The starting design was an antibody Fv modelled against the bacterial DNA sulfur modification protein DndE. All structures and binding effects described here were predicted by computer, and none was measured at the bench.

Target sequence: MTIETVRLSEKAKTQLILLKRKTGIQNWNVLCRWGFCFSLRQPSIPPLEKILTDSSIEMTWKVFAGAHPELYFALLVQRCHQDGLELSDKILTEQFKLHLHRGIAYLATHSKLTSIATLLHLIIDR

Starting design: VH: QVQLVQSGAEVKKPGASVKVSCKASGYNFTDSLMHWVRQAPGQGLEWVGWILPESGVAFYAQKFRGRVTMTRDTSISTAYMELSRLRSDDTAVYYCARQNVLIPSTAMEYWGRGTLVTVSS VL: QAVLTQPPSVSGAPGQRVTISCTGSSSNLGPGRKVHWYQQLPGTAPKLLIYGNNKRRSGVPDRFSGSKSGTSASLAITGLQAEDEADYYCQSVDPSLSEDVFGGGTQLTVL

Structure prediction before any mutation:
Amino acid sequence: MTIETVRLSEKAKTQLILLKRKTGIQNWNVLCRWGFCFSLRQPSIPPLEKILTDSSIEMTWKVFAGAHPELYFALLVQRCHQDGLELSDKILTEQFKLHLHRGIAYLATHSKLTSIATLLHLIIDR
Amino acid sequence: QVQLVQSGAEVKKPGASVKVSCKASGYNFTDSLMHWVRQAPGQGLEWVGWILPESGVAFYAQKFRGRVTMTRDTSISTAYMELSRLRSDDTAVYYCARQNVLIPSTAMEYWGRGTLVTVSS
Amino acid sequence: QAVLTQPPSVSGAPGQRVTISCTGSSSNLGPGRKVHWYQQLPGTAPKLLIYGNNKRRSGVPDRFSGSKSGTSASLAITGLQAEDEADYYCQSVDPSLSEDVFGGGTQLTVL
């Protein structure tokens, strides 16, 4: 089974608004993909936490992933496999939510993120 | 009882393709991550990649990207590995191996008997 | 060449203890990483023996044991028997390669 919808917390929405201003990227889905991939590059498993997805931002998986819905799902599965987790629908869905929100938070609070070029350096170099 | 039954030995010429099958029984096929692992004669085990039968997504070792495709047919509980542009150093036994996705383990718990692929020039 | 390093061969007499080492990196055998061990009898497919560093698969005799410390893992076989003569492989995941990786294998000879 695949993840069907992507929903964000109010905190993540606020963080994305900040990222739009810092990077000039206007699309929610593009910023979400950068956040997700940044979290996937972090060595640690995202901490378990309850994330209330209470914002108005909701998109389908297809909208989130753009041209590559199978790629982003395979990357999630591979990360969970590397972390030694179950690969059940429940765990994959929970881990996606954790990675997405952690990645958005990391990028929003990064002191050197002031442009799209800086964003690329953060993702590519690590 | 869990069984992984693989297709029979293949002899191919360089440049051809081969498609090996692995039929699963004794467990829910979609509760698995199916690995493909090869072993050249007299050599060790080499990981080729995995497919997740639930979704059909796959992930390949870097060495094989561009030449390998993993697929499945859930209606017959069968996984497939296709390797293209064969060379003599692709001669090996190709194993399928099952990982249970419902437990937090990466171990390959059950293995097929292997399919010998010989690439002769 | 194998990502995980194992000695090419080990030997022991019946009844003795042998160990087979598996050395890796912080990425594949560091803290939190799990190692699995497989036995391959001549002409057969590999068979899982030890998983999650030190857990025996059901049906595996208790004379087989595993351990991991630092970036090294070890498979120990006590009370060595002729039927233990086989190739042994360690295996882990390696996030730096985004791959599952095996050791090069160790041929155990029972003298």

With each chain numbered sequentially, the Fv sat on a helical stretch of the target from Glu70 to Gln82 and on the loop after it. Heavy CDR2 lay along the helix, heavy CDR3 met the loop, and both chains converged on target His81.

## Mutant 1: heavy Ser55

I called heavy Ser55 to Tyr a predicted loser for binding, by a wide margin. Serine had rested against target Phe73, while the mutant had no reliable placement. The added bulk may have been awkward here, but the contacts did not establish a cause.

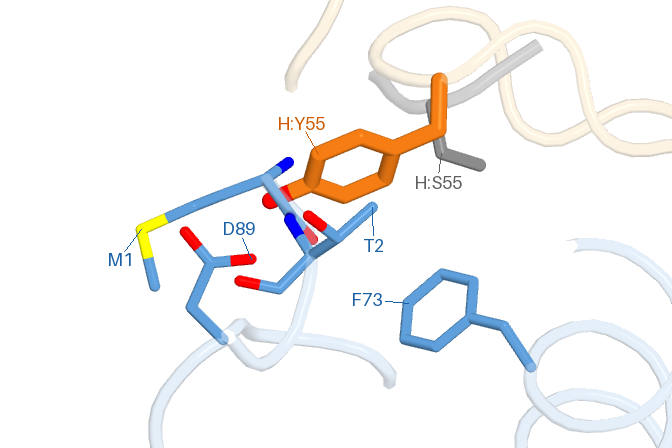
Heavy Ser55 to Tyr, overlaid on the earlier pose, with the old side chain gray, the new one orange, and target Met1, Thr2, Phe73 and Asp89 blue. These views use one predicted model apiece and draw its polar contacts as dashes; only those that persist from model to model count as bonds in the text.

## Mutant 2: heavy Gln99

With heavy Gln99 to Leu installed, the Fv was predicted to be a far inferior binder. Glutamine had hydrogen-bonded to target His81. A leucine side chain cannot do that, which may explain why no convincing complex emerged.

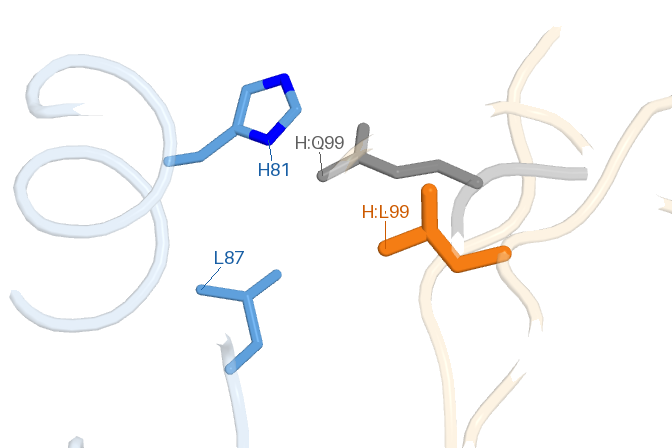
Heavy Gln99 to Leu beside target His81 and Leu87.

## Mutant 3: heavy Trp50

The heavy Trp50 to His mutant was expected to bind much more weakly than the best design so far. Tryptophan had covered target Val77 and Gln78 and hydrogen-bonded to the latter. The mutant's position was uncertain, plausibly because the smaller, more polar ring could not replace that surface.

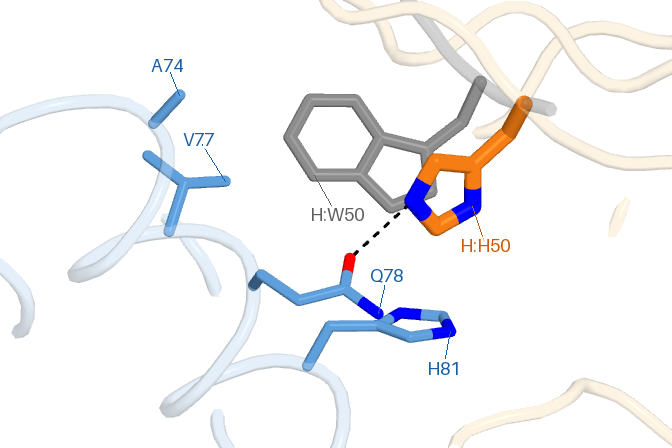
Heavy Trp50 to His with target Ala74, Val77, Gln78 and His81.

## Mutant 4: heavy Ile103

In brief, the prediction for heavy Ile103 to His was much worse. Isoleucine had only grazed target Leu85 and Glu86, yet the mutant found no dependable fit. Such faint contacts did not explain the loss.

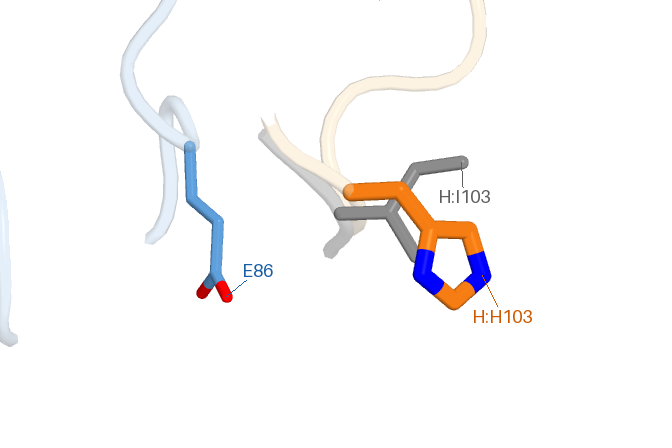
Heavy Ile103 to His near target Glu86.

## Mutant 5: heavy Ser105

I marked heavy Ser105 to Tyr as a big loser for computed binding. Serine had just brushed target Gly84, and the mutant's placement was unresolved. A large ring may have lacked room beside the target loop.

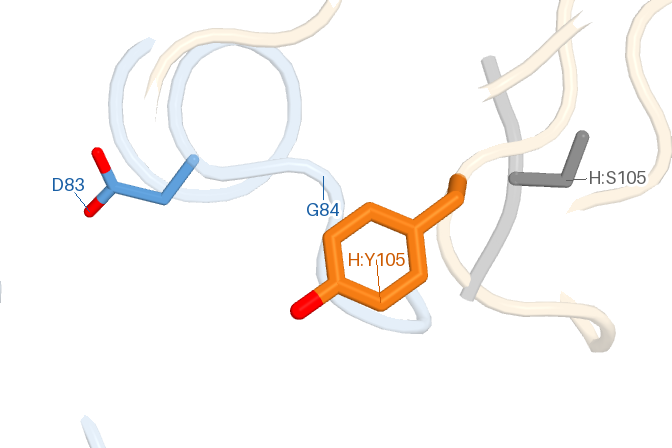
Heavy Ser105 to Tyr near target Asp83 and Gly84.

## Mutant 6: heavy Val57

Carrying heavy Val57 to Lys, the Fv was modelled as a much poorer binder. Valine had nestled against target Glu70, Phe73 and Ala74, whereas lysine gave no trustworthy complex. Despite the nearby glutamate, I inferred that this patch preferred a compact, nonpolar side chain.

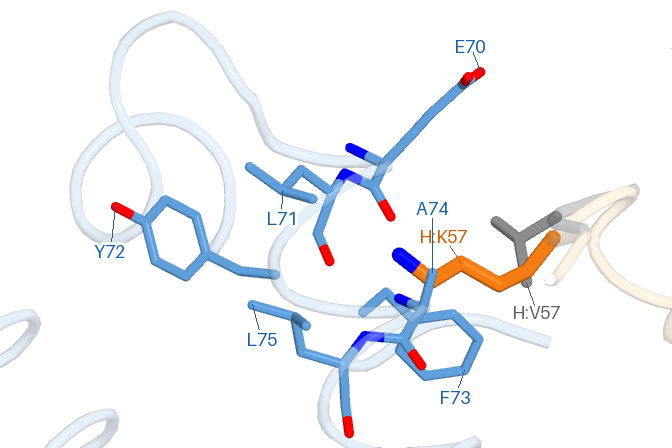
Heavy Val57 to Lys, overlaid on the earlier pose, with target Glu70 through Leu75.

## Mutant 7: heavy Gln99 and Leu102

Combining heavy Gln99 to Leu with heavy Leu102 to Arg was expected to weaken binding greatly. Heavy Leu102 had only skimmed target Glu86 and Ser88, and the mutant could not be placed reliably. Losing the glutamine's bond to target His81 may have sufficed, as in mutant 2, so the arginine's effect remained unknown.

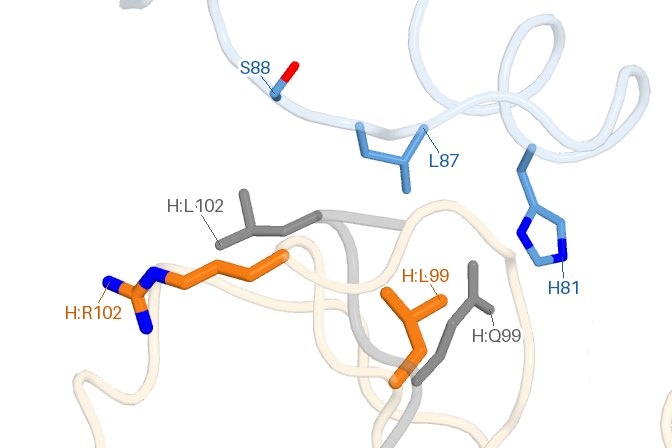
Heavy Gln99 to Leu and heavy Leu102 to Arg with target His81, Leu87 and Ser88.

## Mutant 8: heavy Ser55 and light Asn53

My one word for the predicted effect of heavy Ser55 to Tyr plus light Asn53 to Asp was neutral, and neither was kept. Tyrosine retained the contact with target Phe73, reached target Met1 and Thr2, and hydrogen-bonded to target Thr2 and Asp89. It could therefore fit, though with no net gain. Neither residue at light position 53 engaged the target steadily, leaving the difference from mutant 1 unexplained.

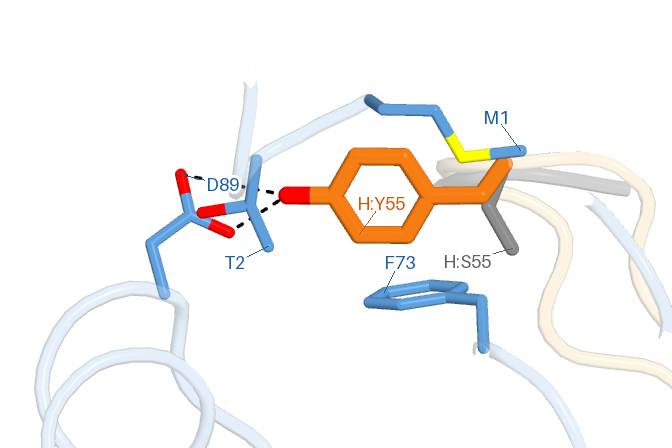
Heavy Ser55 to Tyr with target Met1, Thr2, Phe73 and Asp89.

## Mutant 9: heavy His35

I counted heavy His35 to Asp a major loser for predicted binding. Histidine had made only glancing contact with target His81, but the mutant had no well-defined binding position. A negative charge may have been costly so near the middle of the interface.

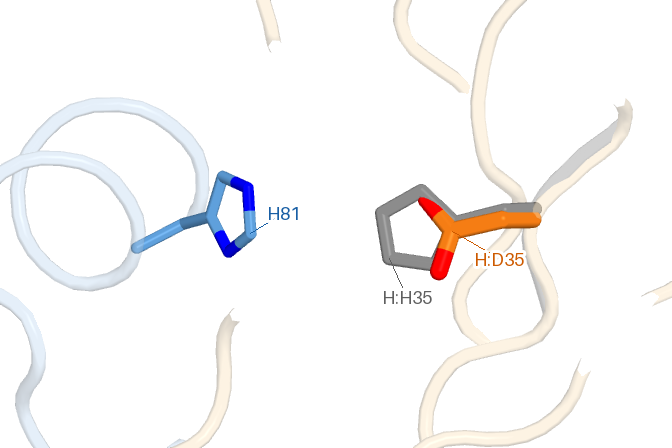
Heavy His35 to Asp, overlaid on the earlier pose, with target His81.

## Mutant 10: heavy Ser55 and Gln99

With heavy Ser55 to Tyr and heavy Gln99 to Leu installed, the Fv was computed to be a far inferior binder. The original residues had met target Phe73 and His81, respectively, and no credible complex appeared with their replacements. Each mutation had fared badly alone, and neither rescued the other.

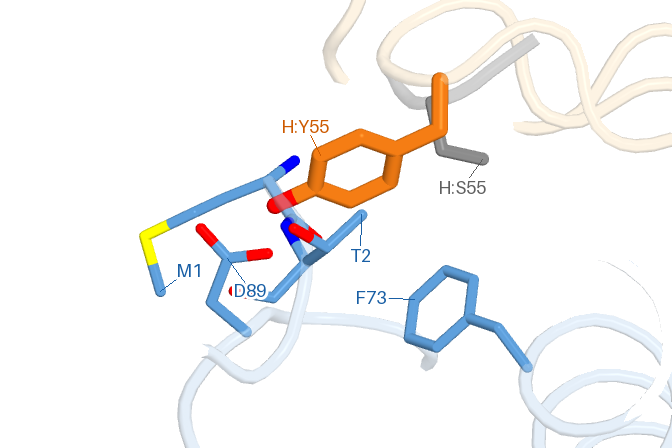
Heavy Ser55 to Tyr, overlaid on the earlier pose, with target Met1, Thr2, Phe73 and Asp89.

## Mutant 11: heavy Phe59

The heavy Phe59 to Thr mutant was expected to bind far less tightly than the best design so far. The ring had lain against target Gln78, and without it the Fv's placement was doubtful. Threonine was probably too short to supply that packing.

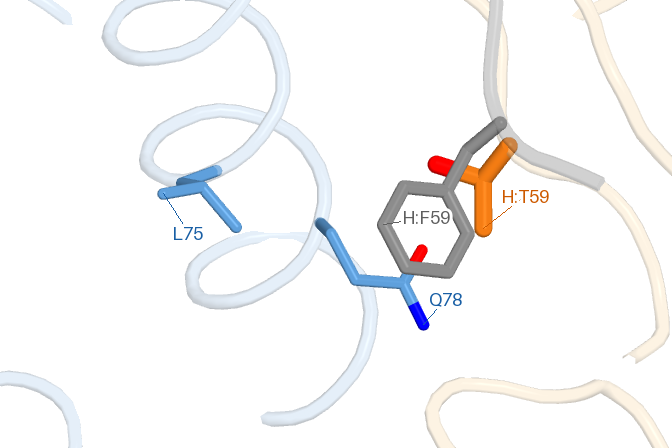
Heavy Phe59 to Thr, overlaid on the earlier pose, with target Leu75 and Gln78.

## Mutant 12: light Glu99

Summed up, the computed result of light Glu99 to Asp was far worse. Glutamate had scarcely reached target Gln78, yet this conservative mutation left no reliable fit. Holding the charge closer to the backbone might have disturbed light CDR3, although the contacts could not show that.

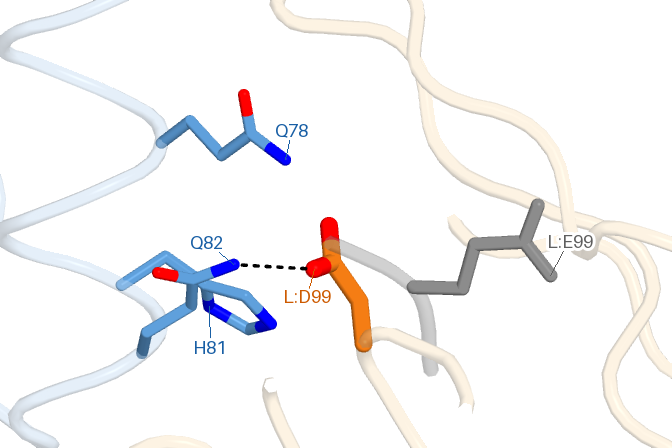
Light Glu99 to Asp with target Gln78, His81 and Gln82.

## Mutant 13: heavy Leu33

I called heavy Leu33 to Glu a loser for modelled binding, and a large one. Leucine had sat against target His81 and Leu87, while the mutant's position was uncertain. Burying a carboxylate beside the target's leucine was probably unfavorable.

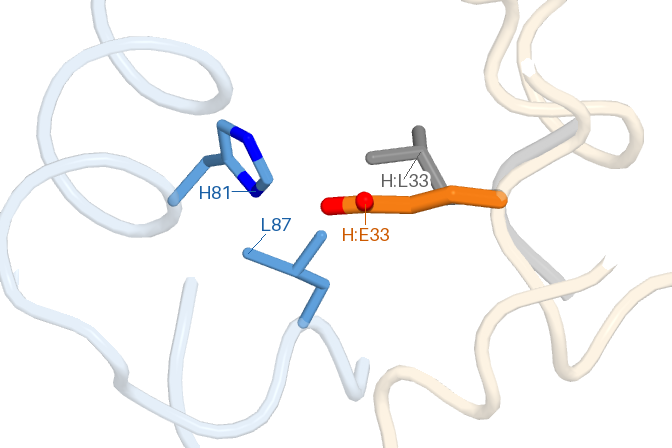
Heavy Leu33 to Glu, overlaid on the earlier pose, with target His81 and Leu87.

## Mutant 14: heavy Pro104 and light Pro95

With heavy Pro104 to His and light Pro95 to Leu in place, the Fv was predicted to be a much poorer binder. Histidine kept the proline's contact with target Glu86 but lost target Leu85. Leucine packed against target Pro43, Arg79 and Gln82, where proline had only grazed the last. Removing the prolines may have loosened both loops, but neither mutation could be blamed individually.

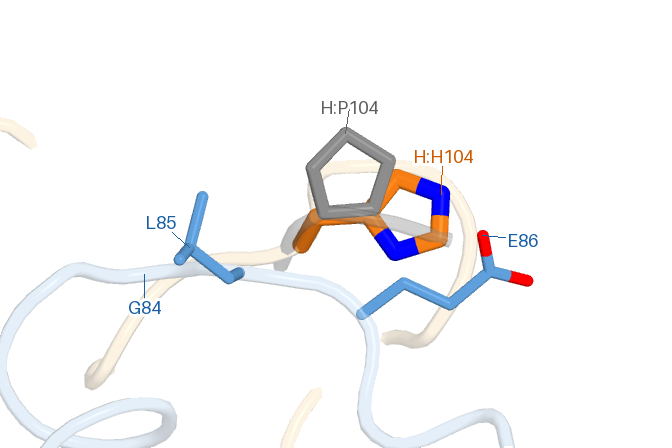
Heavy Pro104 to His with target Gly84, Leu85 and Glu86.

## Mutant 15: light Glu99

The light Glu99 to Ala mutant was expected to bind more tightly, and it replaced the starting design as the best design so far. Alanine, like glutamate, only brushed target Gln78, and the backbone hydrogen bond from light Ser98 to that residue disappeared. The contacts thus did not explain the gain. Given the aspartate result, I suspected that negative charge was a burden here.

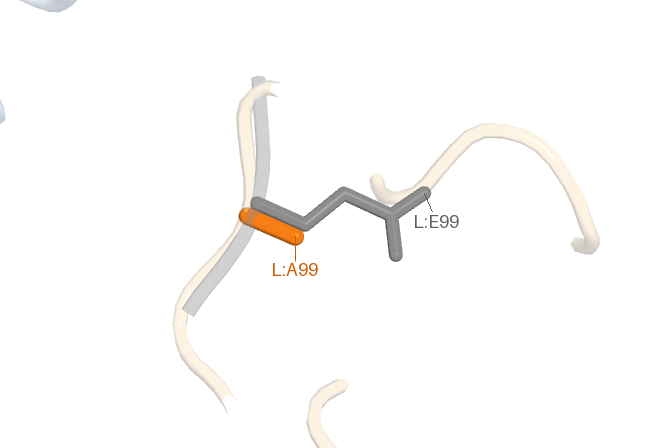
Light Glu99 to Ala, with no target residue close enough to be drawn.

## Mutant 16: heavy Glu54 and light Arg33

In a word, the prediction for heavy Glu54 to Lys with light Arg33 to His was better, and both joined light Ala99 in the best design so far. Glutamate had sat near the like charge of target Asp89, whereas lysine formed a salt bridge with it. Histidine lost the arginine's hydrogen bond to the backbone of target Gln82 and made no lasting contact. Turning repulsion into attraction seemed the likelier source of the gain, but neither mutation was tested alone.

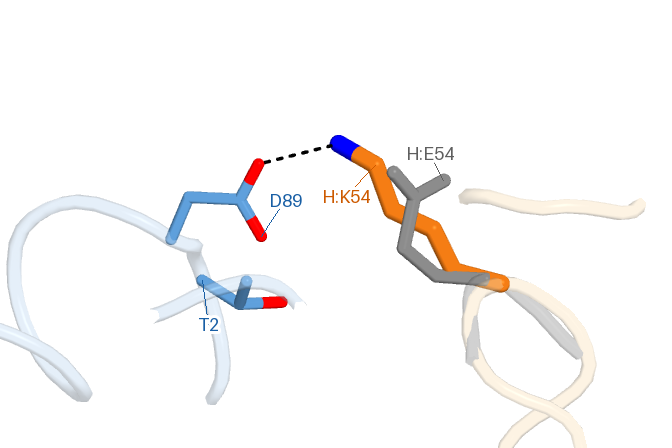
Heavy Glu54 to Lys with target Thr2 and Asp89.

## Mutant 17: heavy Trp50 and Val101

I judged heavy Trp50 to Tyr with heavy Val101 to Asp a predicted loser, far behind the best design so far. Tryptophan had covered target Ala74, Val77 and Gln78, hydrogen-bonding to the last. Valine had packed against target Leu87 and shared a backbone hydrogen bond with it. The mutant gave no dependable complex, perhaps owing to the smaller ring, the charge beside a nonpolar residue, or both.

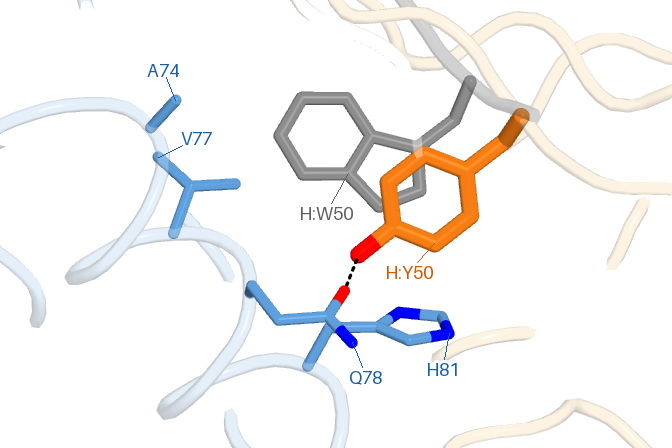
Heavy Trp50 to Tyr with target Ala74, Val77, Gln78 and His81.

## The final design

The overall best was mutant 16, carrying heavy Glu54 to Lys, light Arg33 to His and light Glu99 to Ala. It was predicted to bind far better than the starting design, with a confidently modelled interface.

Final design: VH: QVQLVQSGAEVKKPGASVKVSCKASGYNFTDSLMHWVRQAPGQGLEWVGWILPKSGVAFYAQKFRGRVTMTRDTSISTAYMELSRLRSDDTAVYYCARQNVLIPSTAMEYWGRGTLVTVSS VL: QAVLTQPPSVSGAPGQRVTISCTGSSSNLGPGHKVHWYQQLPGTAPKLLIYGNNKRRSGVPDRFSGSKSGTSASLAITGLQAEDEADYYCQSVDPSLSADVFGGGTQLTVL

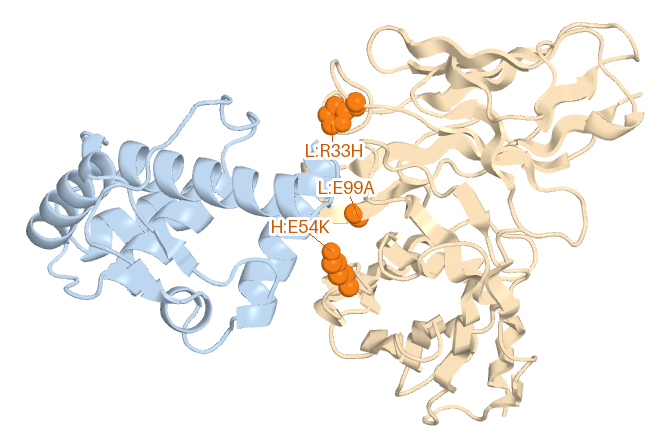
The whole final complex, with the target pale blue, the binder pale orange, and side chains that differ from the start as orange spheres.

The predictions favored nonpolar cover along the target helix: large aromatics at heavy Trp50 and Phe59 around target Gln78, and aliphatic heavy Leu52 and Val57 against target Val77 and Phe73, respectively. Target His81 was held by hydrogen bonds from heavy Gln99 and light Asp100, with heavy Leu33, heavy Thr106 and light Val93 packed around it. On the target loop, heavy Val101 supplied nonpolar and backbone contact to Leu87, while heavy Pro104 met Glu86. Several of these roles rested on the modelled structure, without a single mutation to test them.

At the edges, the predictions favored a small, uncharged residue at light position 99 and, less certainly, a positive one at heavy position 54 facing target Asp89. They argued against shrinking the aromatics, putting charge at heavy positions 33, 35 or 57, and making heavy position 99 nonpolar. Every mutant that altered heavy CDR3 fared much worse, even where contact was slight, and extra contacts from bulkier residues did not guarantee better predicted binding.